Interviewer: The target is a cystatin domain-containing protein from Mesangiospermae, with this sequence: MSRISHSTLLIFLSLLLLLRRSGGALAGGWQPIPDPTDKYVVEIAKFAVEEHNNKTNSQLKFGRVLKGDEQVVSGMNYRLFVEANHEGGLDEYVTVVYDKPWEKLRTLTSFDKVV

The starting minibinder is: DEEILREIKNFHLRTIRRIIDRHGFSREEAREQASAIYERLAREEPRPEYKEVFLEAKEEFLAELAAE

The two are predicted to dock like this:
Amino acid sequence: MSRISHSTLLIFLSLLLLLRRSGGALAGGWQPIPDPTDKYVVEIAKFAVEEHNNKTNSQLKFGRVLKGDEQVVSGMNYRLFVEANHEGGLDEYVTVVYDKPWEKLRTLTSFDKVV
Amino acid sequence: DEEILREIKNFHLRTIRRIIDRHGFSREEAREQASAIYERLAREEPRPEYKEVFLEAKEEFLAELAAE
């Protein structure tokens, strides 16, 4: 009677999470990026714009990062609000980038215009 | 391989410590928050050796926190 199934372990872990204090909000993942002008954050944003341009045959010109959030995964997810210029003015975009530094892997997950 | 797993562990130890420290938690709160993050990472990881890395990282983080 000492065997523990995956289902029993998951129920137990879920129950432990329910018994924790409300301060467990960080476990849900997204946290504000303290400095949106940080060089690494800007590098992620430029990658997002460049990758979007390549995939959609667009010519957005990166302006700046307005704000963003980061989420610890196996690596990092970045969710950035980016100002970029296209003929006729500045538009705001929200983008998600997955970054795995130890594999030098960076993937554009989404890139959408904020309307 | 073994070096990659060590790099994954060290990245998450550093990154989660930075996030925890930024919030100014008490020691008890920091323990609870860090445990929840590592447990989520392990739960979401389908590859057994990577899952084990997150569980090891959890224990190392908690041990370091307890020694402070």
């Amino acid at each position: 009677m000492s065997r523990i199934s995956h289902s029993t372990l998951l129920i137990f872990l879920s129950l432990l999470l329910l018994l924790r204090r409300s301060g467990g909000a960080l476990a849900g993942g997204w946290q504000p990026i303290p400095d949106p002008t940080d060089k690494y954050v800007v590098e992620i944003a430029k990658f997002a714009v460049e990758e979007h341009n390549n995939k959609t045959n667009s010519q957005l010109k990166f302006g700046r990062v307005l704000k963003g959030d980061e989420q610890v995964v196996s690596g990092m997810n970045y969710r950035l609000f980016v100002e970029a210029n296209h003929e006729g003015g500045l538009d705001e975009y929200v983008t998600v980038v997955y970054d795995k530094p130890w594999e030098k892997l960076r993937t554009l997950t989404s890139f959408d215009k904020v309307v | 391989d073994e070096e990659i797993l060590r790099e994954i562990k060290n990245f998450h130890l550093r990154t989660i410590r930075r996030i925890i420290d930024r919030h100014g938690f008490s020691r008890e709160e920091a323990r609870e928050q860090a445990s929840a993050i590592y447990e989520r990472l392990a739960r979401e990881e389908p590859r057994p050796e990577y899952k084990e890395v997150f569980l090891e990282a959890k224990e190392e983080f908690l041990a370091e926190l307890a020694a402070e």

Designer: Every structure and binding outcome here is predicted, not measured.

Interviewer: The binder's Gln33 rests against target Gly24 and Leu26 and hydrogen-bonds to the Leu26 backbone, while its Ser35 has no lasting contact. Would dropping Gln33Arg+Ser35Thr mean missing a better binder?

Designer: No, drop it; predicted binding declines. Arg33 bonds to target Gln31 instead, and binder His23 and Phe25 also leave Leu26. Binder Thr15 gains target Met76, but binder Arg40 loses its bond to target Ala27. The looser hold around Leu26 is a plausible cause. The starting design remains our reference, the best so far.

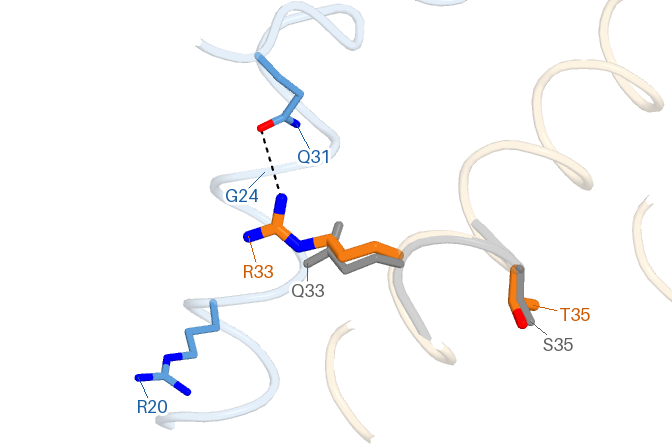
Gln33Arg+Ser35Thr near target Arg20, Gly24 and Gln31, with the old binder overlaid on the new pose, old side chains gray, new ones orange and target residues blue. Throughout, dashed lines are the polar contacts of just the one model drawn; some don't hold up in repeat predictions, and the text doesn't count them.

Interviewer: Binder Ile4 only grazes target Trp102. Does Ile4Phe outperform the reference?

Designer: No, it is predicted to underperform badly, with no reliable placement on the target. The larger ring may be hard to accommodate, though so slight a contact hardly explains the loss.

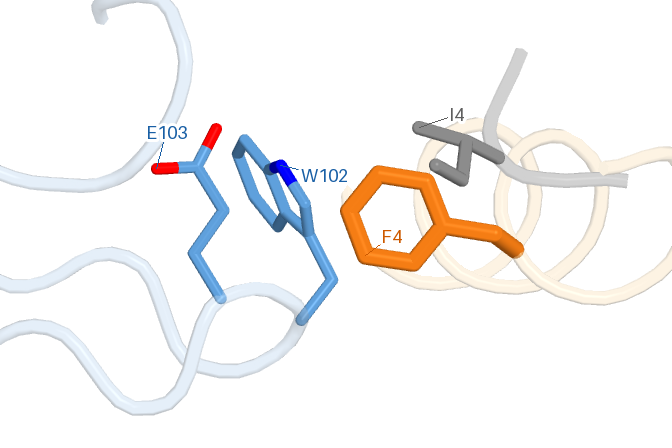
Ile4Phe beside target Trp102 and Glu103.

Interviewer: Binder Phe11 nestles against target Gly75, Met76, Pro101 and Trp102. Binder Arg43 has no steady partner, and Glu45 brushes target Ser74. After Phe11Ile+Arg43Tyr+Glu45Asn, how well does it bind?

Designer: Probably far less well, and no convincing complex emerges. I suspect the loss of that broad aromatic ring, but the three mutations cannot be separated here.

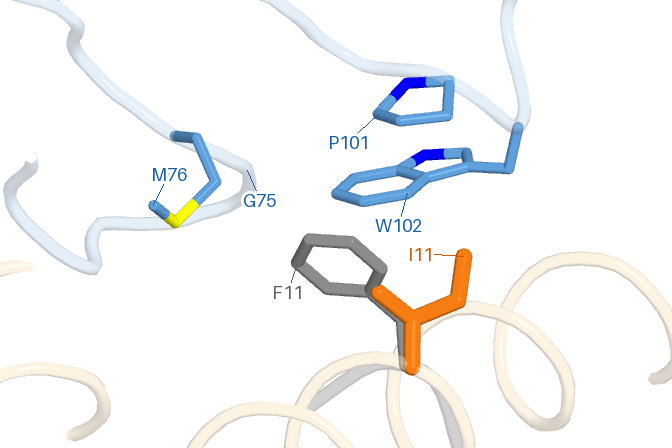
Phe11Ile overlaid on the earlier pose, with target Gly75, Met76, Pro101 and Trp102.

Interviewer: Binder His23 leans on target Leu26 and hydrogen-bonds to target Gln31. I'm tempted to drop His23Asn. Would I miss an improvement?

Designer: Yes, keep it; it is predicted to bind better and becomes the reference. The smaller Asn23 only skims those two residues, so the contacts don't explain the gain.

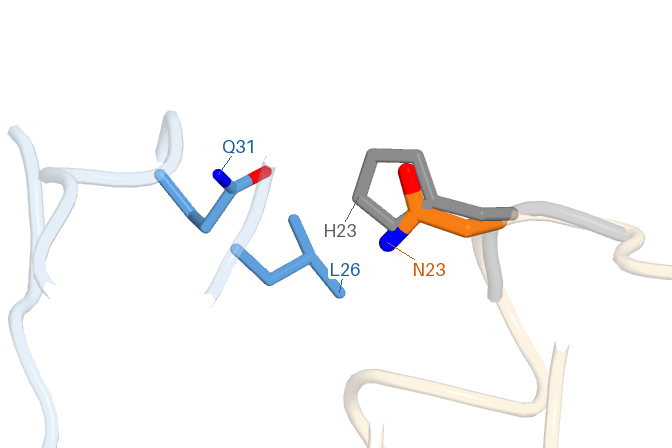
His23Asn beside target Leu26 and Gln31.

Interviewer: Binder Arg40 bonds to the target backbone at Ala27 and Val72 and lies against Ala27 and Gly28. Binder Ile20 grazes target Leu26, and binder Phe54 meets target Ser74. Does Ile20Tyr+Arg40Glu+Phe54His beat the reference?

Designer: No, it falls far behind in the prediction, without a dependable pose. Glutamate cannot donate hydrogen bonds to backbone carbonyls as arginine does, which may contribute alongside the other mutations.

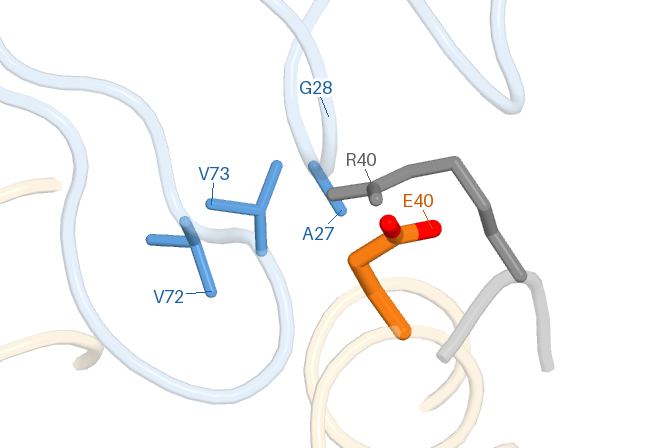
Arg40Glu with target Ala27, Gly28, Val72 and Val73.

Interviewer: Binder Leu41 sits against target Val72 and Val73. How does binding fare after Leu41Arg?

Designer: It is expected to be much weaker, and the binder's placement becomes uncertain. Two valines offer a charged group little compensation for shedding water, so this spot probably needs a nonpolar side chain.

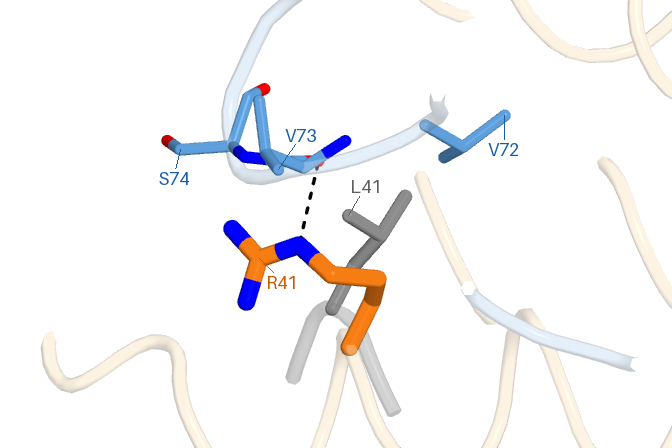
Leu41Arg with target Val72, Val73 and Ser74.

Interviewer: Ile4Tyr+Glu7Val+Leu41Met replaces that same leucine and two binder residues at the fringe of target Trp102. Would skipping it cost me a better binder?

Designer: No, predicted binding drops sharply, leaving no trustworthy pose. An aromatic residue at position 4 again accompanies a large loss, although either other mutation could share the blame.

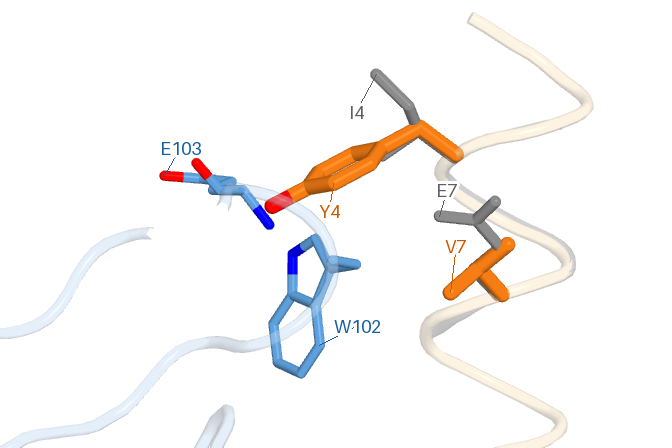
Ile4Tyr+Glu7Val overlaid on the earlier pose, near target Trp102 and Glu103.

Interviewer: Binder Arg22 reaches three target residues, bonding to the Pro32 backbone, touching Pro34 and forming a salt bridge with Glu70. Arg22Lys+Arg40Phe+Glu45Ser also replaces the backbone-binding arginine and the glutamate near target Ser74. Does it outperform the reference?

Designer: No, it is computed to be far worse, with no clear docking arrangement. Lysine keeps the charge at 22, but phenylalanine cannot supply the hydrogen bonds at 40, which is one possible cause.

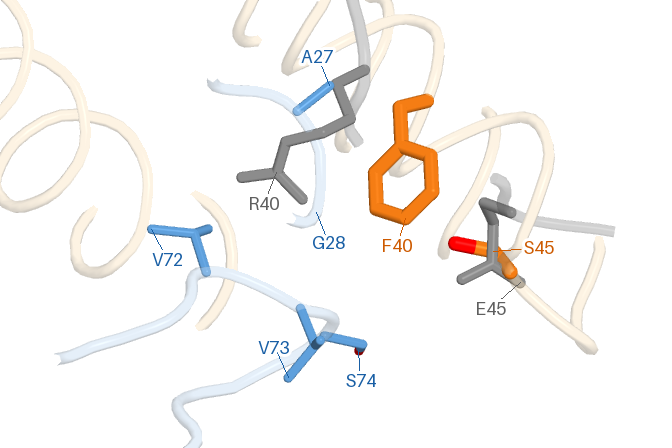
Arg40Phe+Glu45Ser with target Ala27, Gly28, Val72, Val73 and Ser74.

Interviewer: Binder Arg18 pairs with target Glu70, binder Glu7 brushes target Trp102, and Arg40 still holds the target backbone. After Glu7Lys+Arg18Tyr+Arg40Met, how well does it bind?

Designer: Probably much less well; its position on the target is unresolved. Removing a salt bridge and the backbone bonds together may leave too few polar anchors.

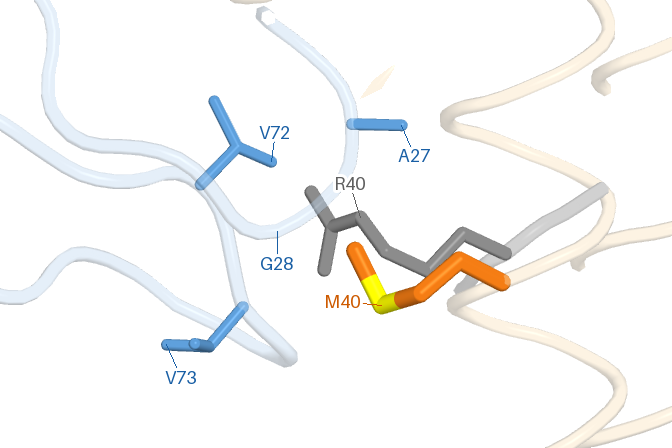
Arg40Met with target Ala27, Gly28, Val72 and Val73.

Interviewer: Binder Ile8 contacts target Trp102, and binder Arg22 engages target Pro32, Pro34 and Glu70. If I drop Ile8Ala+Arg22Gln, do I miss a better binder?

Designer: Yes, predicted binding improves, and this becomes the reference. Ala8 still meets Trp102, while Gln22 only skims target Gln31, Pro34 and Glu70. Elsewhere on the binder, Ile19 now touches Gln31, Asn23 hydrogen-bonds to it, and Tyr50 bonds to Trp102. Smaller side chains may let these neighbours settle in, though neither mutation can take sole credit.

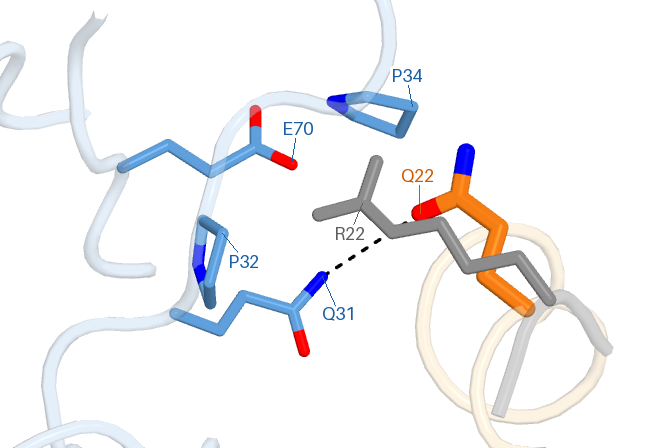
Arg22Gln with target Gln31, Pro32, Pro34 and Glu70.

Interviewer: Binder Phe11 covers target Gly75, Met76, Pro101 and Trp102, Ile19 touches target Gln31, and binder Ile37 has no stable contact. Does Phe11His+Ile19Leu+Ile37Val outperform the reference?

Designer: No, it is predicted to underperform. Leu19 reaches target Leu26, Gln31 and Glu70, and Val37 meets target Leu26 and Ala27, but His11 keeps only Pro101 and Trp102, and binder Gln33 stops resting against Leu26. The smaller, more polar ring may suit its largely nonpolar patch poorly enough to outweigh the gains.

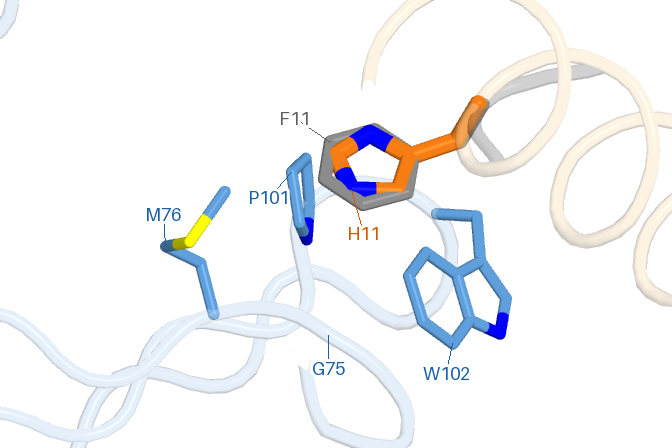
Phe11His with target Gly75, Met76, Pro101 and Trp102.

Interviewer: Binder Ala8 and Tyr50 both lie against target Trp102, with Tyr50 hydrogen-bonding to it and to target Glu103. Binder Arg40 bonds to the target's Val72 backbone. What happens to binding after Ala8Ile+Arg40Phe+Tyr50Lys?

Designer: It is expected to weaken. Ile8 retains Trp102 and Phe40 rests on target Ala27 and Gly28, but the hydrogen bonds from positions 40 and 50 vanish, and Lys50 lands near target Lys100. Lost bonds and charge repulsion could both matter.

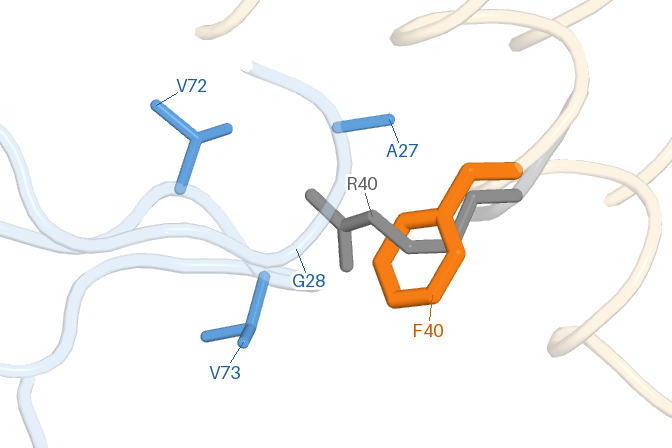
Arg40Phe with target Ala27, Gly28, Val72 and Val73.

Interviewer: Binder Glu7 now lies along target Trp102. Would leaving out Glu7Lys mean missing an improvement?

Designer: No, predicted binding is about the same, so the reference stays. Lys7 also lies along Trp102, suggesting that the side chain's carbon stretch matters more than its charge. Binder Gln22 gains target Pro34, while binder Tyr50 loses its packing against Trp102.

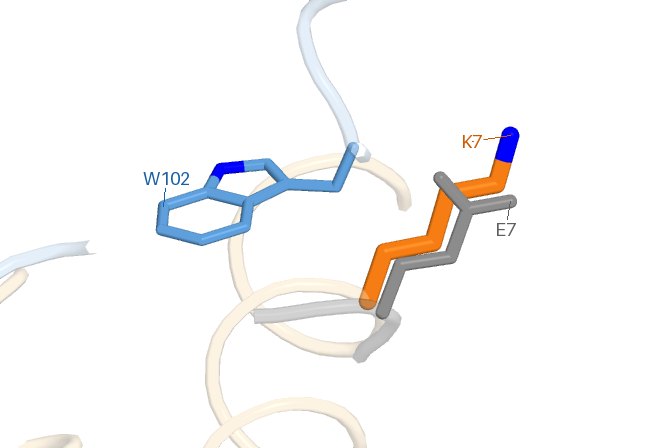
Glu7Lys beside target Trp102.

Interviewer: Binder Ile19 leans on target Gln31. Does Ile19Val do better than the reference?

Designer: No, it is predicted to do far worse. Val19 scarcely reaches target Gln31 or Val72, and new contacts elsewhere with target Pro34 and Ala27 don't compensate. Valine is just one carbon smaller, so reach seems important here.

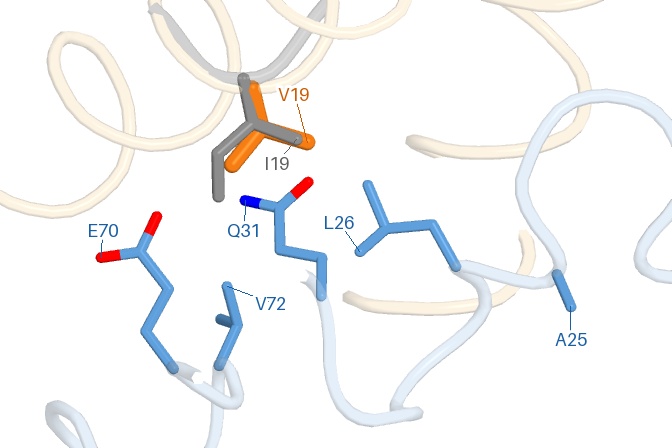
Ile19Val with target Ala25, Leu26, Gln31, Glu70 and Val72.

Interviewer: Binder Arg47 sits near the similarly charged target Lys100, while binder Ile37 and Glu64 lack steady target partners. After Ile37Val+Arg47Asn+Glu64Arg, how well does it bind?

Designer: Probably better, by the prediction, and all three mutations enter the reference. Val37 joins binder Ile19 and Ile20 in new contacts around target Leu26, while Asn47 and Arg64 make no lasting contact. Both the hydrophobic cluster and relief of repulsion are plausible reasons, and this variant cannot distinguish them.

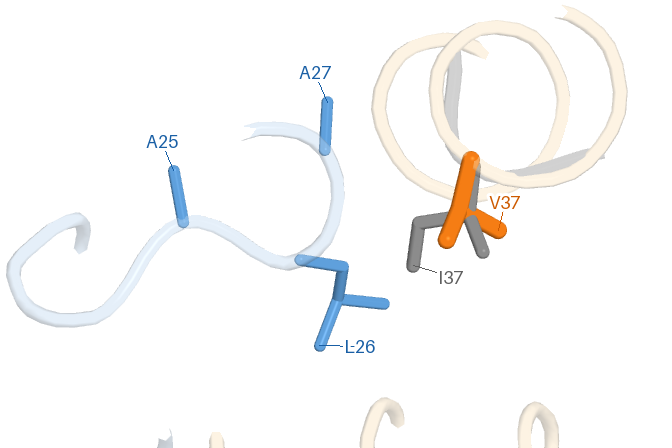
Ile37Val with target Ala25, Leu26 and Ala27.

Interviewer: Binder Gln33 hydrogen-bonds to the backbone of target Leu26. Do I lose a better binder by dropping Gln33Glu?

Designer: No, modelled binding is about level, so Gln33 stays. Glu33 lies against target Gly24 and Leu26 and bonds to both backbones. Its similar shape probably preserves the fit, but the extra contacts bring no evident benefit.

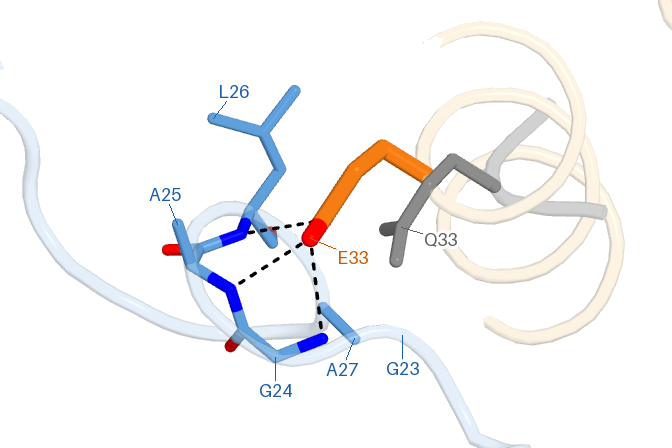
Gln33Glu beside the target stretch from Gly23 to Ala27.

Interviewer: Binder Asn23 now just brushes target Gln31, and binder Val37 touches target Leu26. Does Asn23Thr+Val37Phe outperform the reference?

Designer: No, it is computed to bind less well. Thr23 has no steady contact, while Phe37 touches Leu26 and adds target Val72. The ring may crowd the cluster, or branched threonine may suit the helix less well.

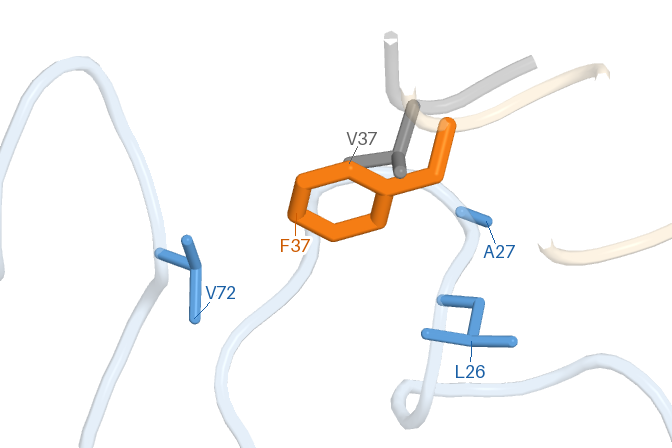
Val37Phe with target Leu26, Ala27 and Val72.

Interviewer: Binder Phe11 still covers target Gly75, Met76, Pro101 and Trp102, and binder Glu45 grazes target Ser74. How is binding after Phe11Tyr+Glu45Asn?

Designer: It is expected to be much as before, so the reference holds. Tyr11 keeps all those partners except Met76, and Asn45 hydrogen-bonds to Ser74. Retaining the six-membered ring probably preserves most of the fit, though the two mutations could offset each other.

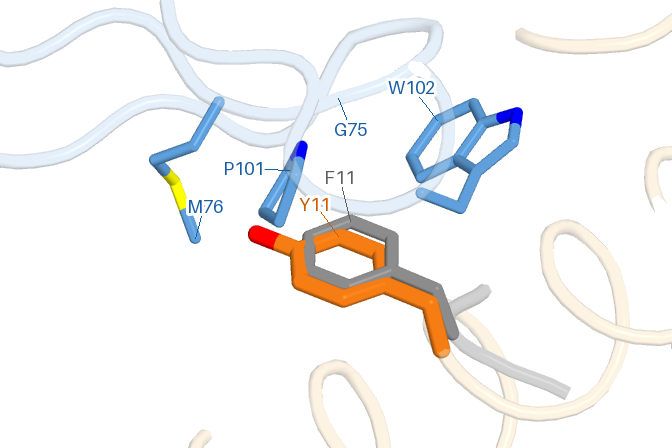
Phe11Tyr with target Gly75, Met76, Pro101 and Trp102.

Interviewer: In this reference too, binder Glu7 rests against target Trp102. Would dropping Glu7Lys here mean missing a better binder?

Designer: No, the two are predicted to bind alike, and Glu7 stays. Lys7 keeps the contact, again suggesting that either charge is tolerated.

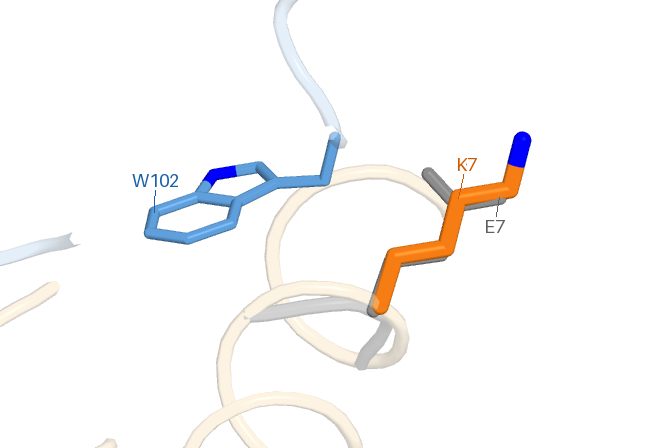
Glu7Lys next to target Trp102.

Interviewer: Which design comes out best overall?

Designer: The one carrying Ile8Ala+Arg22Gln+His23Asn+Ile37Val+Arg47Asn+Glu64Arg. It is predicted to bind far better than the start, with a confidently modelled interface. Its sequence is: DEEILREAKNFHLRTIRRIIDQNGFSREEAREQASAVYERLAREEPNPEYKEVFLEAKEEFLARLAAE

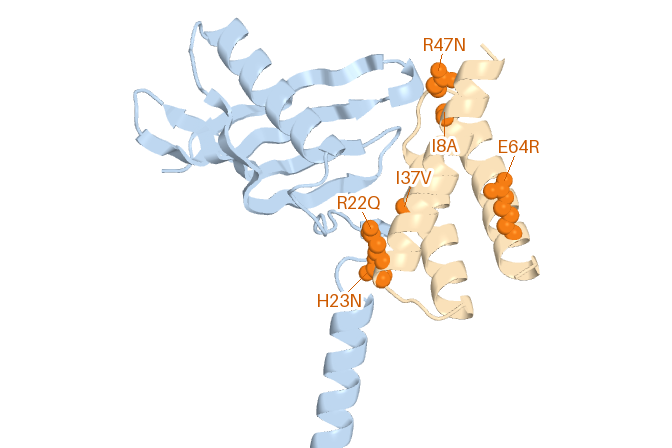
The whole final complex, with the target pale blue, the binder pale orange and side chains that differ from the start as orange spheres.

Interviewer: What does this target want from a binder?

Designer: The predictions favor close nonpolar packing in three places. Around target Trp102, they favor phenylalanine or tyrosine at binder position 11, supported by Ala8, Tyr50 and a long side chain of either charge at 7. Around target Leu26, they favor the binder's aliphatic Ile19, Ile20 and Val37, with position 19 long enough to reach target Gln31. Along target Val72 to Ser74, the best design uses binder Ile16, Leu41 and Phe54.

Polar anchors frame those patches. Binder Arg40 bonds to the target backbone at Leu26, Ala27 and Val72, and glutamine or glutamate at 33 holds the Leu26 backbone too. Binder His12 bonds to the target backbone at Val73 and Gly75, while binder Arg18 and Glu29 pair with target Glu70 and Arg21, respectively. Positions 12, 16 and 29 are never varied, so their value is inferred from contacts alone.

The predictions argue against an aromatic residue at 4, valine at 19 and arginine at 41. More tentatively, since these come only in combinations, they disfavor replacing Arg40, putting isoleucine or histidine at 11, arginine at 33 or phenylalanine at 37, and placing positive charge near target Lys100. At 22 and 23 they favor neutral amides, even though these touch the target less than the residues they replace.